# Fitting an antibody Fv to a DUF4276 family protein

The target is a DUF4276 family protein from Bacteroidota, possibly a single domain of it: MGELKCVLLSDGSSDKVLLSVIKWVLDNHFPKQSFDCEYADFSFLRNPPNNGDVSNRIQKAKLLYNFDVVFYHRDAEDRDAGVLAQRTQEIQHQTPPEYQNCLVCVVPIKMMEAWLLIDEEAIKCAAGNRNYKDKLNLPSVQRLESIPNPKEVLHELLKTVKGPKGKLNVHEAVHLVADYIEDFSPLKNLAAFQAFEKATIECVEAILANKK

The starting binder is an antibody Fv with chains VH and VL: VH: EVQLQQSGPELVQPGASVKISCKTSGYTFSQMAMHWVKQSHGKSLEWIGGILPGYDVISYKQSFKDKATLTVDKSSSTAYMELNSLTSEDSAVYYCATNMFAYWGQGTLVTVSA VL: DILLTQSPAILSVSPGERVSFSCRASQSVSNYLHWFQQRINGSPRLLIEYVSKLRSGIPSRFSGSGSGTDFTLTINSVESEDIADYYCQQNNFNSSTFGSGTKLEIK

The two are predicted to dock like this:
Amino acid sequence: MGELKCVLLSDGSSDKVLLSVIKWVLDNHFPKQSFDCEYADFSFLRNPPNNGDVSNRIQKAKLLYNFDVVFYHRDAEDRDAGVLAQRTQEIQHQTPPEYQNCLVCVVPIKMMEAWLLIDEEAIKCAAGNRNYKDKLNLPSVQRLESIPNPKEVLHELLKTVKGPKGKLNVHEAVHLVADYIEDFSPLKNLAAFQAFEKATIECVEAILANKK
Amino acid sequence: EVQLQQSGPELVQPGASVKISCKTSGYTFSQMAMHWVKQSHGKSLEWIGGILPGYDVISYKQSFKDKATLTVDKSSSTAYMELNSLTSEDSAVYYCATNMFAYWGQGTLVTVSA
Amino acid sequence: DILLTQSPAILSVSPGERVSFSCRASQSVSNYLHWFQQRINGSPRLLIEYVSKLRSGIPSRFSGSGSGTDFTLTINSVESEDIADYYCQQNNFNSSTFGSGTKLEIK
């Protein structure tokens, strides 16, 4: 069975944090299938596609990475319960027909950082203080999708672990949180994660069926 | 080319149920939302709800939550809407429409006879 | 619920005239405002999406403008085939809303 190439695209973000989540889902559901996952970095192009230009960004990613599966990330960012589906149908609507069979939309509620608030030890390690003595007050999993600003919550936890006198590269630390999380299964209770997981399974199964 | 073909007109008695189909072609069914819209004679369009087949997401306008049930059959690329406990106020043309309402079915006339 | 109020309810114009359709939202819809045409006995047809983006195959005499709560559809030079009802729509998967509609008549 040949290797499948996956690419991650993100609107308005160069952060490849979601690759860890995507690889975990793929490995858990397809343990005998090899995947090569890349983040599509357009920052080096002379005329990079505009943020939110779904069609152009997918076409450029195909040329640069020759993917079998494209994961398109867009944060929900709104407290409206229907925003997950709205962002998904917007991406699908703007996706060229030739790529619709290999598209998976990734729409975290309210933003991707909500999916990182599940592992106290990963946060301590990422902040560079694995032996931090106090228990972190992580939000309950059931509340993750209700947090108004999960990014701020995560950043404050990282700063708290680092301490008032420590210097912390918060953006690098967020990356490390994703790298240190070994088990994303707590996210299976989240509506946005369930949707992403189901779409991933169906897309990959269909691709594998067609390659036979 | 995207095409939506709806089931034919329905004449039904009050209290009955009806199930309208919307068969699709020309796109990947799991990658398009399907919406349902009501239009009573001489009135504006009213959104009933939508379903996102590949993501198992369904949403209803609040006033239709107890009236309509949206389902899909992925193997036949067909969306369904069932309307229950019909009254004369449910007499209307019902449309299916895709993502962002870019493509519409031809409409299905439902008439609830008094 | 977001309410979309269209005015006037009926527009009567002569062929070749410029006509504008008004749509006002009860709260901001950002740029998620779209326009539809419905000819008699026909299905709705998407004309303009995201305020001003003209759909492929729609004549260039149609245009859209506005932001936030106030939006306008314009036909630069009305033709007889433009006789129809026109609807604005805000599209949120969980709460999509259509406007009250404006009927275009030719004198």

The site centers on a target helix running from Leu84 to Gln94. Around it lie the preceding loop, a strand from Leu103 to Cys105, and a second helix bearing Ala195, Lys198, Ala199 and Glu202. VH spans both helices and the strand, while VL meets the first helix and the loop.

None of these binders has been made or assayed, and every structure and binding effect is a computed prediction. Numbering is sequential along each chain. Binder residues are marked VH or VL, and unmarked residues are the target's. Each step is compared with the reference, the best design up to that point.

## Contacts on the two helices

What does VH Y55N/VL S95G do to the starting design? VH Tyr55, in CDR-H2, packs against Thr88, Cys105, Ala195 and Ala199 and hydrogen-bonds to the Cys105 backbone. VL Ser95, in CDR-L3, has no lasting contact. The pair is predicted to destabilize the complex greatly and is dropped. No reliable pose emerges. Losing the ring between the helices is a plausible cause, though the glycine may contribute.

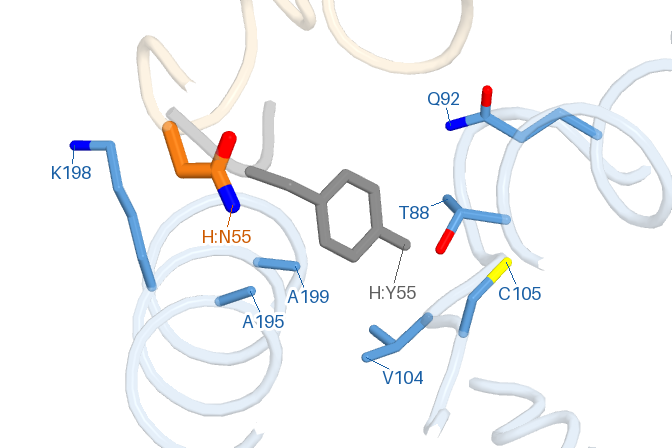
VH Y55N near Thr88, Cys105, Ala195 and Ala199, with the variant laid onto the earlier pose, the old side chain in gray, the new in orange and target residues in blue. Throughout, dashed lines are the polar contacts of just the one model drawn; only those that persist from model to model count as bonds in the text.

How does VH N99L/VL Y32R fare? VH Asn99, in CDR-H3, rests against His93, and VL Tyr32, in CDR-L1, grazes Arg87 and Glu90. This step is predicted to be highly deleterious, so the starting design stays. The model cannot place the variant with confidence. An arginine could repel Arg87 and a leucine gives up a polar group, but the two effects cannot be separated.

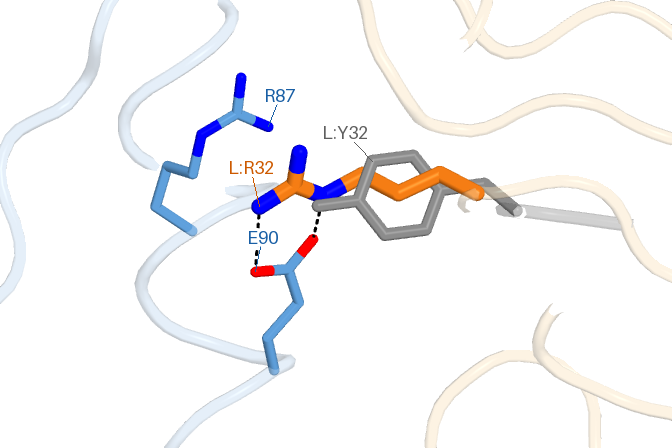
VL Y32R with Arg87 and Glu90.

## The light chain and the start of the first helix

What happens with VL N91S? VL Asn91, in CDR-L3, uses its backbone to hydrogen-bond to Gln86. The mutation is expected to enhance affinity, and this design becomes the reference. The serine only brushes Gln86, but VH Tyr27 now packs against and hydrogen-bonds to Gln100, and the VH Met100 backbone bonds to Gln89. A smaller side chain may let the whole Fv settle more closely.

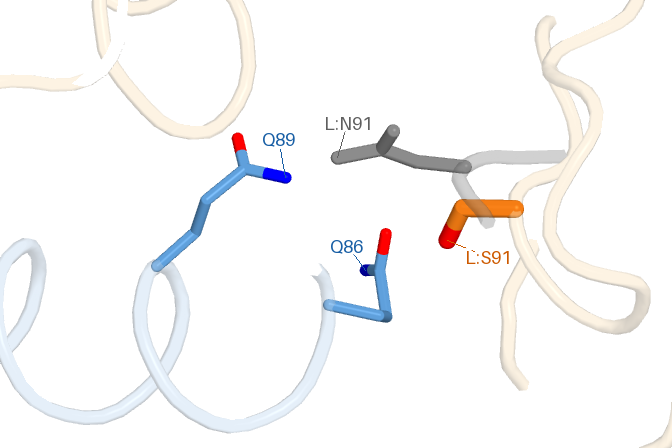
VL N91S beside Gln86 and Gln89.

Does VL S30G matter? VL Ser30 sits in CDR-L1 without a steady partner on the target. The change is predicted to be neutral and is not kept. Glycine finds no partner either, which probably explains the result, although the VH Asn99 backbone gains a bond to His93.

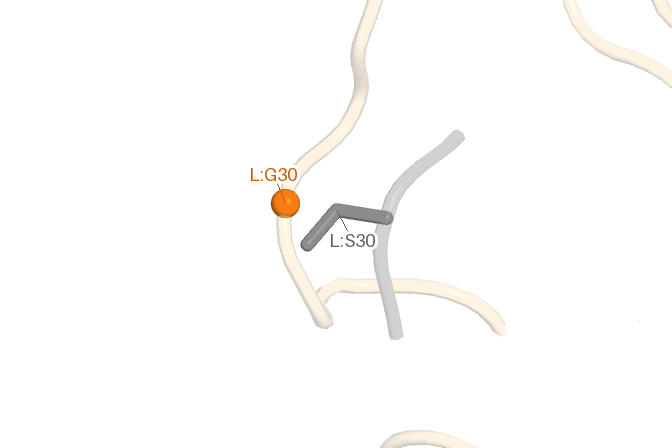
VL S30G, with no target residue near enough to draw.

What about VL N94L? VL Asn94, in CDR-L3, lies against Gly82 and hydrogen-bonds to the Val83 backbone. Leucine is predicted to be harmful, and the reference stands. The new side chain packs against Asp80, while VH Tyr27 loses Gln100 and VH Met100 loses its packing on Gln89. Exposed target backbone probably needs a hydrogen-bonding partner, which a hydrocarbon side chain cannot be.

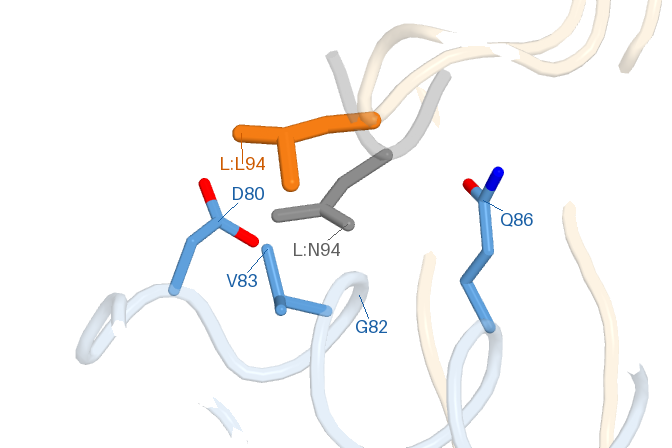
VL N94L near Asp80, Gly82, Val83 and Gln86.

And VL N94I, which replaces the same asparagine at Gly82 and Val83? It is expected to reduce affinity sharply and is discarded. Isoleucine keeps the Gly82 packing but, like leucine, lacks the bond to Val83. Its branching near the backbone may add strain, though the contacts do not explain the larger penalty.

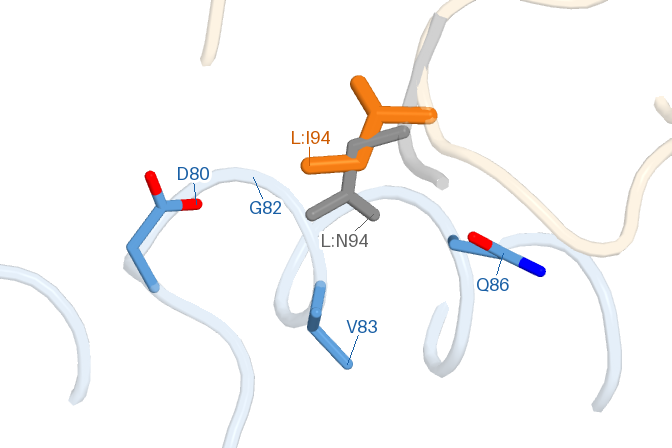
VL N94I near Asp80, Gly82, Val83 and Gln86.

What comes of VL N92R/N94D/S96T, all in CDR-L3? VL Asn92 and VL Ser96 have no steady contacts, while VL Asn94 holds Gly82 and Val83. Together they are predicted to stabilize the complex greatly, and all three pass into the reference.

VL Asp94 packs against Val83 and Ala85 and hydrogen-bonds to the backbone of Ala85 and Gln86. The VL Arg92 backbone bonds to Arg87, VL Thr96 skims Gln86, and VL Phe93 gains packing on Val83. A helix begins with free backbone NH groups and a partial positive charge, so aspartate suits this spot as a cap. This step alone cannot divide the credit, however.

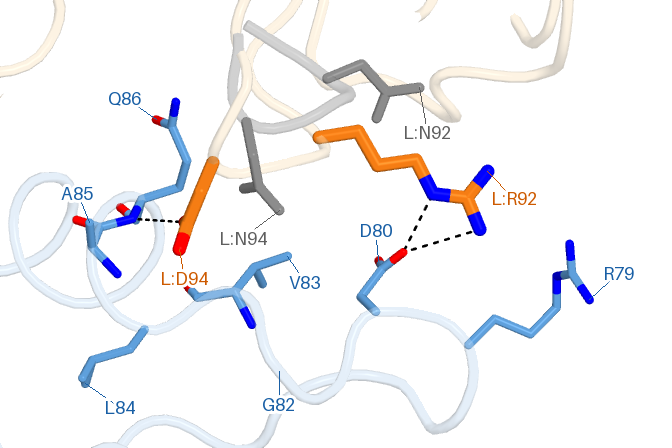
VL N94D and N92R along the target stretch from Arg79 to Gln86.

## CDR-H1, CDR-H2 and the space between the helices

What follows from VH L52F/Y55W with VL T96Q? VH Leu52, in CDR-H2, packs against Ala85 and Thr88, VH Tyr55 reaches between the helices to Cys105, and VL Thr96 skims Gln86. The set is predicted to be very harmful and is not adopted.

The pose shifts. VH Phe52 lies on Ala85 and Gln86, and VH Trp55 meets Leu84, Ala85, Thr88 and Ala195 but not Cys105 or Ala199. VL Gln96 bonds to Gln86, while VH Tyr27 and VH Thr28 lose Gln100. The larger rings may crowd the site, though no mutation is isolated.

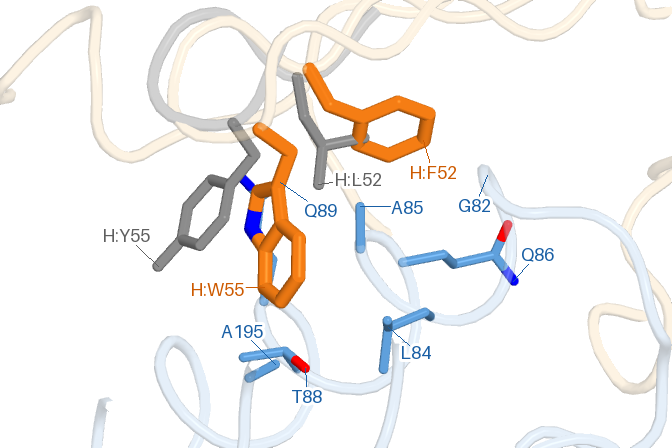
VH Y55W and L52F near Leu84, Ala85, Thr88 and Ala195, with the old binder laid onto the new pose.

How does the complex take VH G54K with VL Y50H/S91P? VH Gly54, in CDR-H2, lightly touches Lys198, Ala199 and Glu202. VL Tyr50, in CDR-L2, grazes Glu90, and the VL Ser91 backbone by now bonds to Arg87. A large drop in affinity is expected, so the reference holds.

VH Lys54 bonds to the Leu103 backbone and packs against Ala199, but VL His50 has no steady contact and VL Pro91 lacks the Arg87 bond. VH Tyr27 and VH Thr28 again lose Gln100. Proline may distort CDR-L3, but any of the three could be responsible.

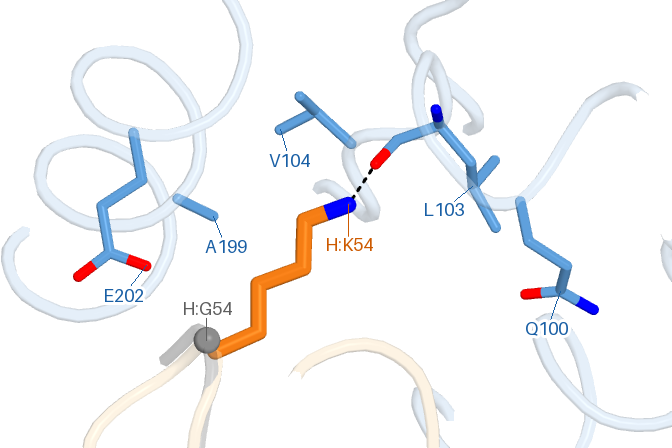
VH G54K among Gln100, Leu103, Val104, Ala199 and Glu202.

What does VH G54A do alone, where that glycine skirts the second helix? It is predicted to be harmless but no real gain, and glycine stays. The alanine forms a backbone-to-backbone bond with Ala199, while VH Gln31 loses packing on Leu103. There seems to be room for a methyl group, with little reward.

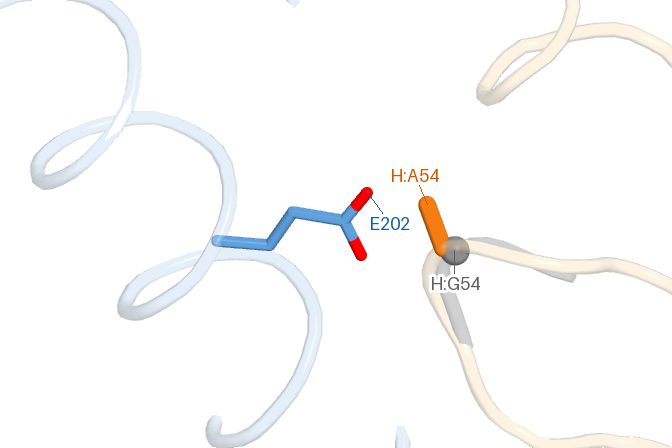
VH G54A beside Glu202.

What is the effect of VH S30L/V57I? VH Ser30, in CDR-H1, just reaches Gln92, and VH Val57, in CDR-H2, sits loosely over Leu84, Ala85 and Ala195. The pair is predicted to be beneficial and joins the reference. VH Ile57 packs against all three nonpolar residues, and VH Leu30 lies against Glu202. VH Leu52 gains Gln89, though VH Tyr27 loses a bond to the Gln92 backbone. The added carbons probably fill gaps, but either mutation could account for the gain.

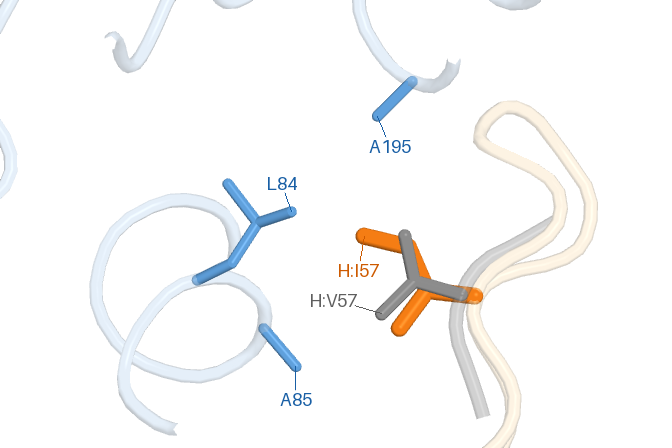
VH V57I over Leu84, Ala85 and Ala195.

How does VH T28D turn out? VH Thr28, in CDR-H1, packs against Gln100 and Asn101. Aspartate is predicted to destabilize the complex severely and is left behind. It makes only faint contact with either residue, and VH Asn99 loses a bond to Gln92. The likely cost is lost packing, plus a charge with no positive partner.

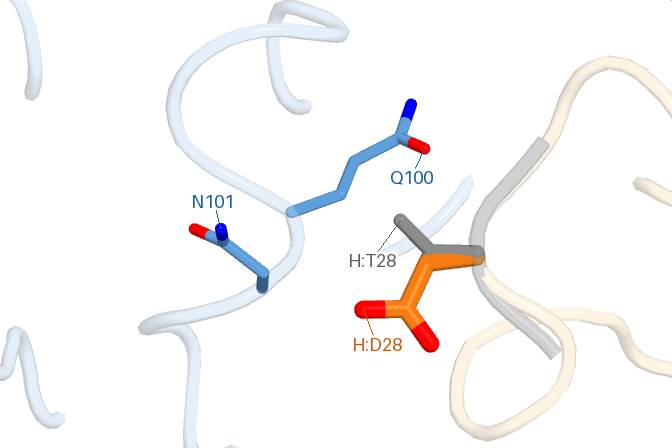
VH T28D beside Gln100 and Asn101.

What does VH Y55I bring? The tyrosine it replaces packs against Thr88, Cys105, Ala195 and Ala199 and bonds to the Cys105 backbone. The prediction is strongly deleterious, and tyrosine remains. Isoleucine keeps only Thr88 and Ala195, and nearby VH Ile57 loses Ala85 and Ala195. A shorter, purely nonpolar side chain apparently cannot reach the strand or support its neighbors.

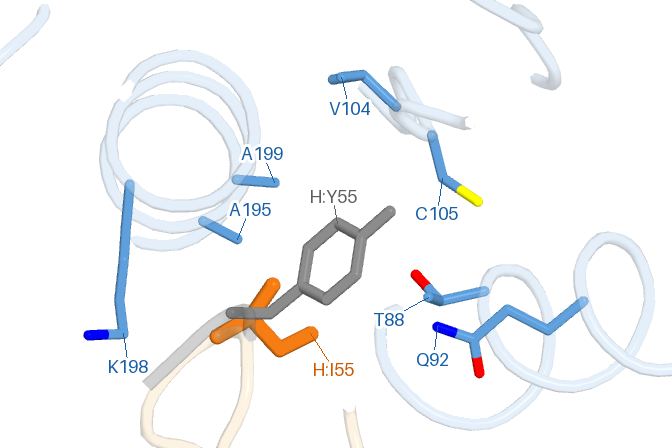
VH Y55I with Thr88, Cys105, Ala195 and Ala199.

## Around Arg87, Cys105 and Gly82

What about VL Y32N, given that VL Tyr32 now packs against Arg87? Affinity is expected to stay about the same, and the reference is unchanged. Asparagine only brushes Arg87 and Glu90, so the ring's packing seems to add little. Tolerance of a neutral residue says little about the arginine tried here earlier.

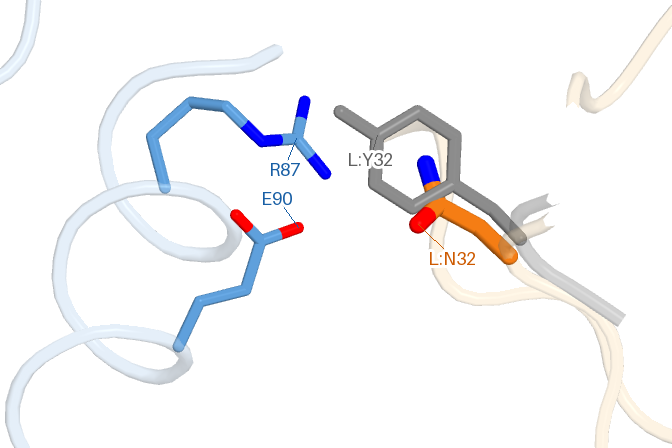
VL Y32N with Arg87 and Glu90.

What happens when VL R92N restores the starting residue? In the reference, VL Arg92 forms a salt bridge with Asp78 and bonds through its backbone to Arg87. Going back is predicted to be harmful, so arginine is retained. Asparagine makes neither interaction and only skims Arg79, Asp80, Val83 and Arg87, while VL Phe93 loses Val83. The arginine thus appears to contribute in its own right, probably by reaching Asp78 with a positive charge.

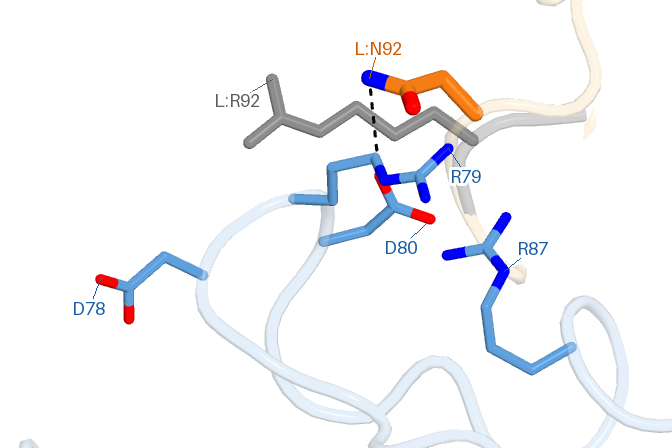
VL R92N near Asp78, Arg79, Asp80 and Arg87.

How does VH Y55H compare with tyrosine, which packs between the helices and bonds to the Cys105 backbone? It is expected to reduce affinity greatly and is set aside. Histidine keeps the same packing partners and the Cys105 bond, so its own contacts do not explain the loss. Elsewhere VH Thr28 loses Asn101 and VH Gln31 loses Gln92. The shorter ring may hold Cys105 only by pulling the heavy chain out of position.

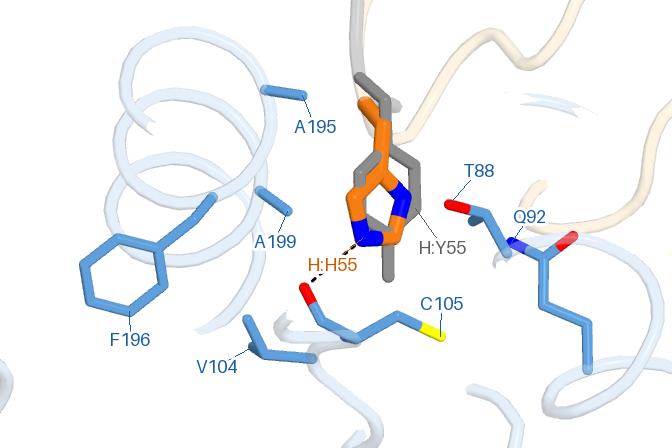
VH Y55H with Thr88, Cys105, Ala195 and Ala199.

And what of VL D94N, also a return to the starting residue? VL Asp94 packs against Gly82, Val83 and Ala85, bonds backbone to backbone with Gly82, and hydrogen-bonds to the backbone of Leu84, Ala85 and Gln86. The mutation is predicted to destabilize the complex, and aspartate stays. Asparagine turns toward Asp80 and Gly82, bonding to Asp80 and, through its backbone, to Gln86, but it no longer caps the helix. Since the side chains are similar in size, the charged carboxylate probably makes the difference.

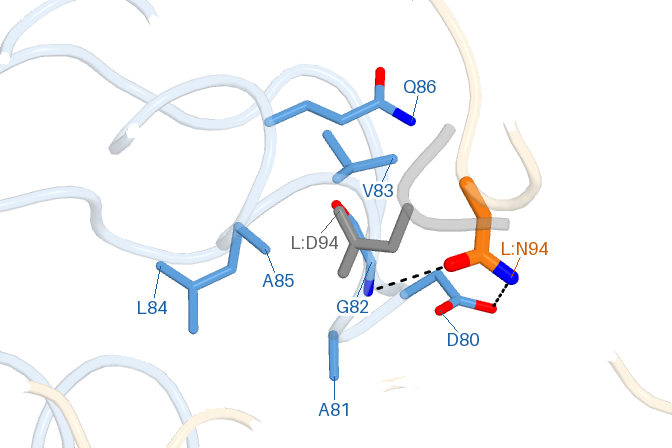
VL D94N along the target stretch from Asp80 to Gln86.

## The whole interface

The best design carries VH S30L/V57I and VL N91S/N92R/N94D/S96T. Its interface is modelled with confidence, and it is predicted to bind far better than the starting Fv.

Its sequence is: VH: EVQLQQSGPELVQPGASVKISCKTSGYTFLQMAMHWVKQSHGKSLEWIGGILPGYDIISYKQSFKDKATLTVDKSSSTAYMELNSLTSEDSAVYYCATNMFAYWGQGTLVTVSA VL: DILLTQSPAILSVSPGERVSFSCRASQSVSNYLHWFQQRINGSPRLLIEYVSKLRSGIPSRFSGSGSGTDFTLTINSVESEDIADYYCQQSRFDSTTFGSGTKLEIK

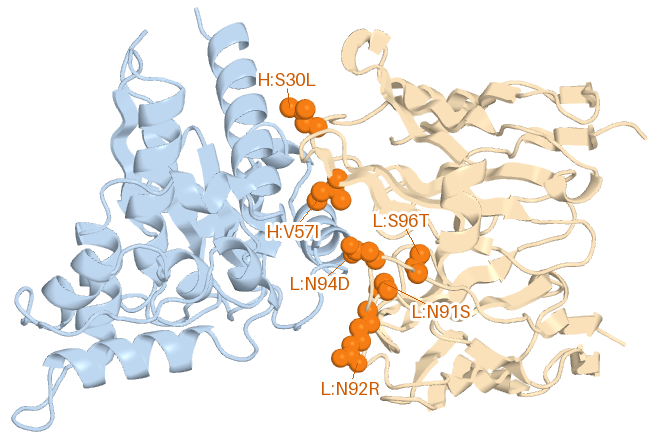
The final complex, with the target in pale blue, the binder in pale orange and side chains that differ from the start as orange spheres.

So what does this target want from a binder? Between the helices, the predictions favor tyrosine at VH 55, which combines nonpolar packing with a bond to the Cys105 backbone. Every design that replaces it fares far worse, even with another ring. The packing of VH Ile57 on Leu84, Ala85 and Ala195 and of VH Leu30 on Glu202 is favored as a pair, and VH 28 does better with threonine than with aspartate.

In CDR-L3, the predictions favor aspartate at VL 94 to cap the first helix, arginine at VL 92 to reach Asp78, and a small serine at VL 91. The value of VL Thr96 alone is unknown.

Other contacts are present in the best design but untested by single mutations: VH Gln31 with Gln92 and Leu103, VH His35 and VH Met100 with Gln89, VL Glu49 with His93, and salt bridges from VH Asp56 to Lys198 and VH Lys74 to Glu202.

Glycine at VL 30, asparagine at VL 32 and alanine at VH 54 are each predicted to change little. What the predictions most clearly advise against is replacing VH Tyr55, putting aspartate at VH 28, or facing the exposed backbone at the start of the helix with a hydrophobic side chain at VL 94.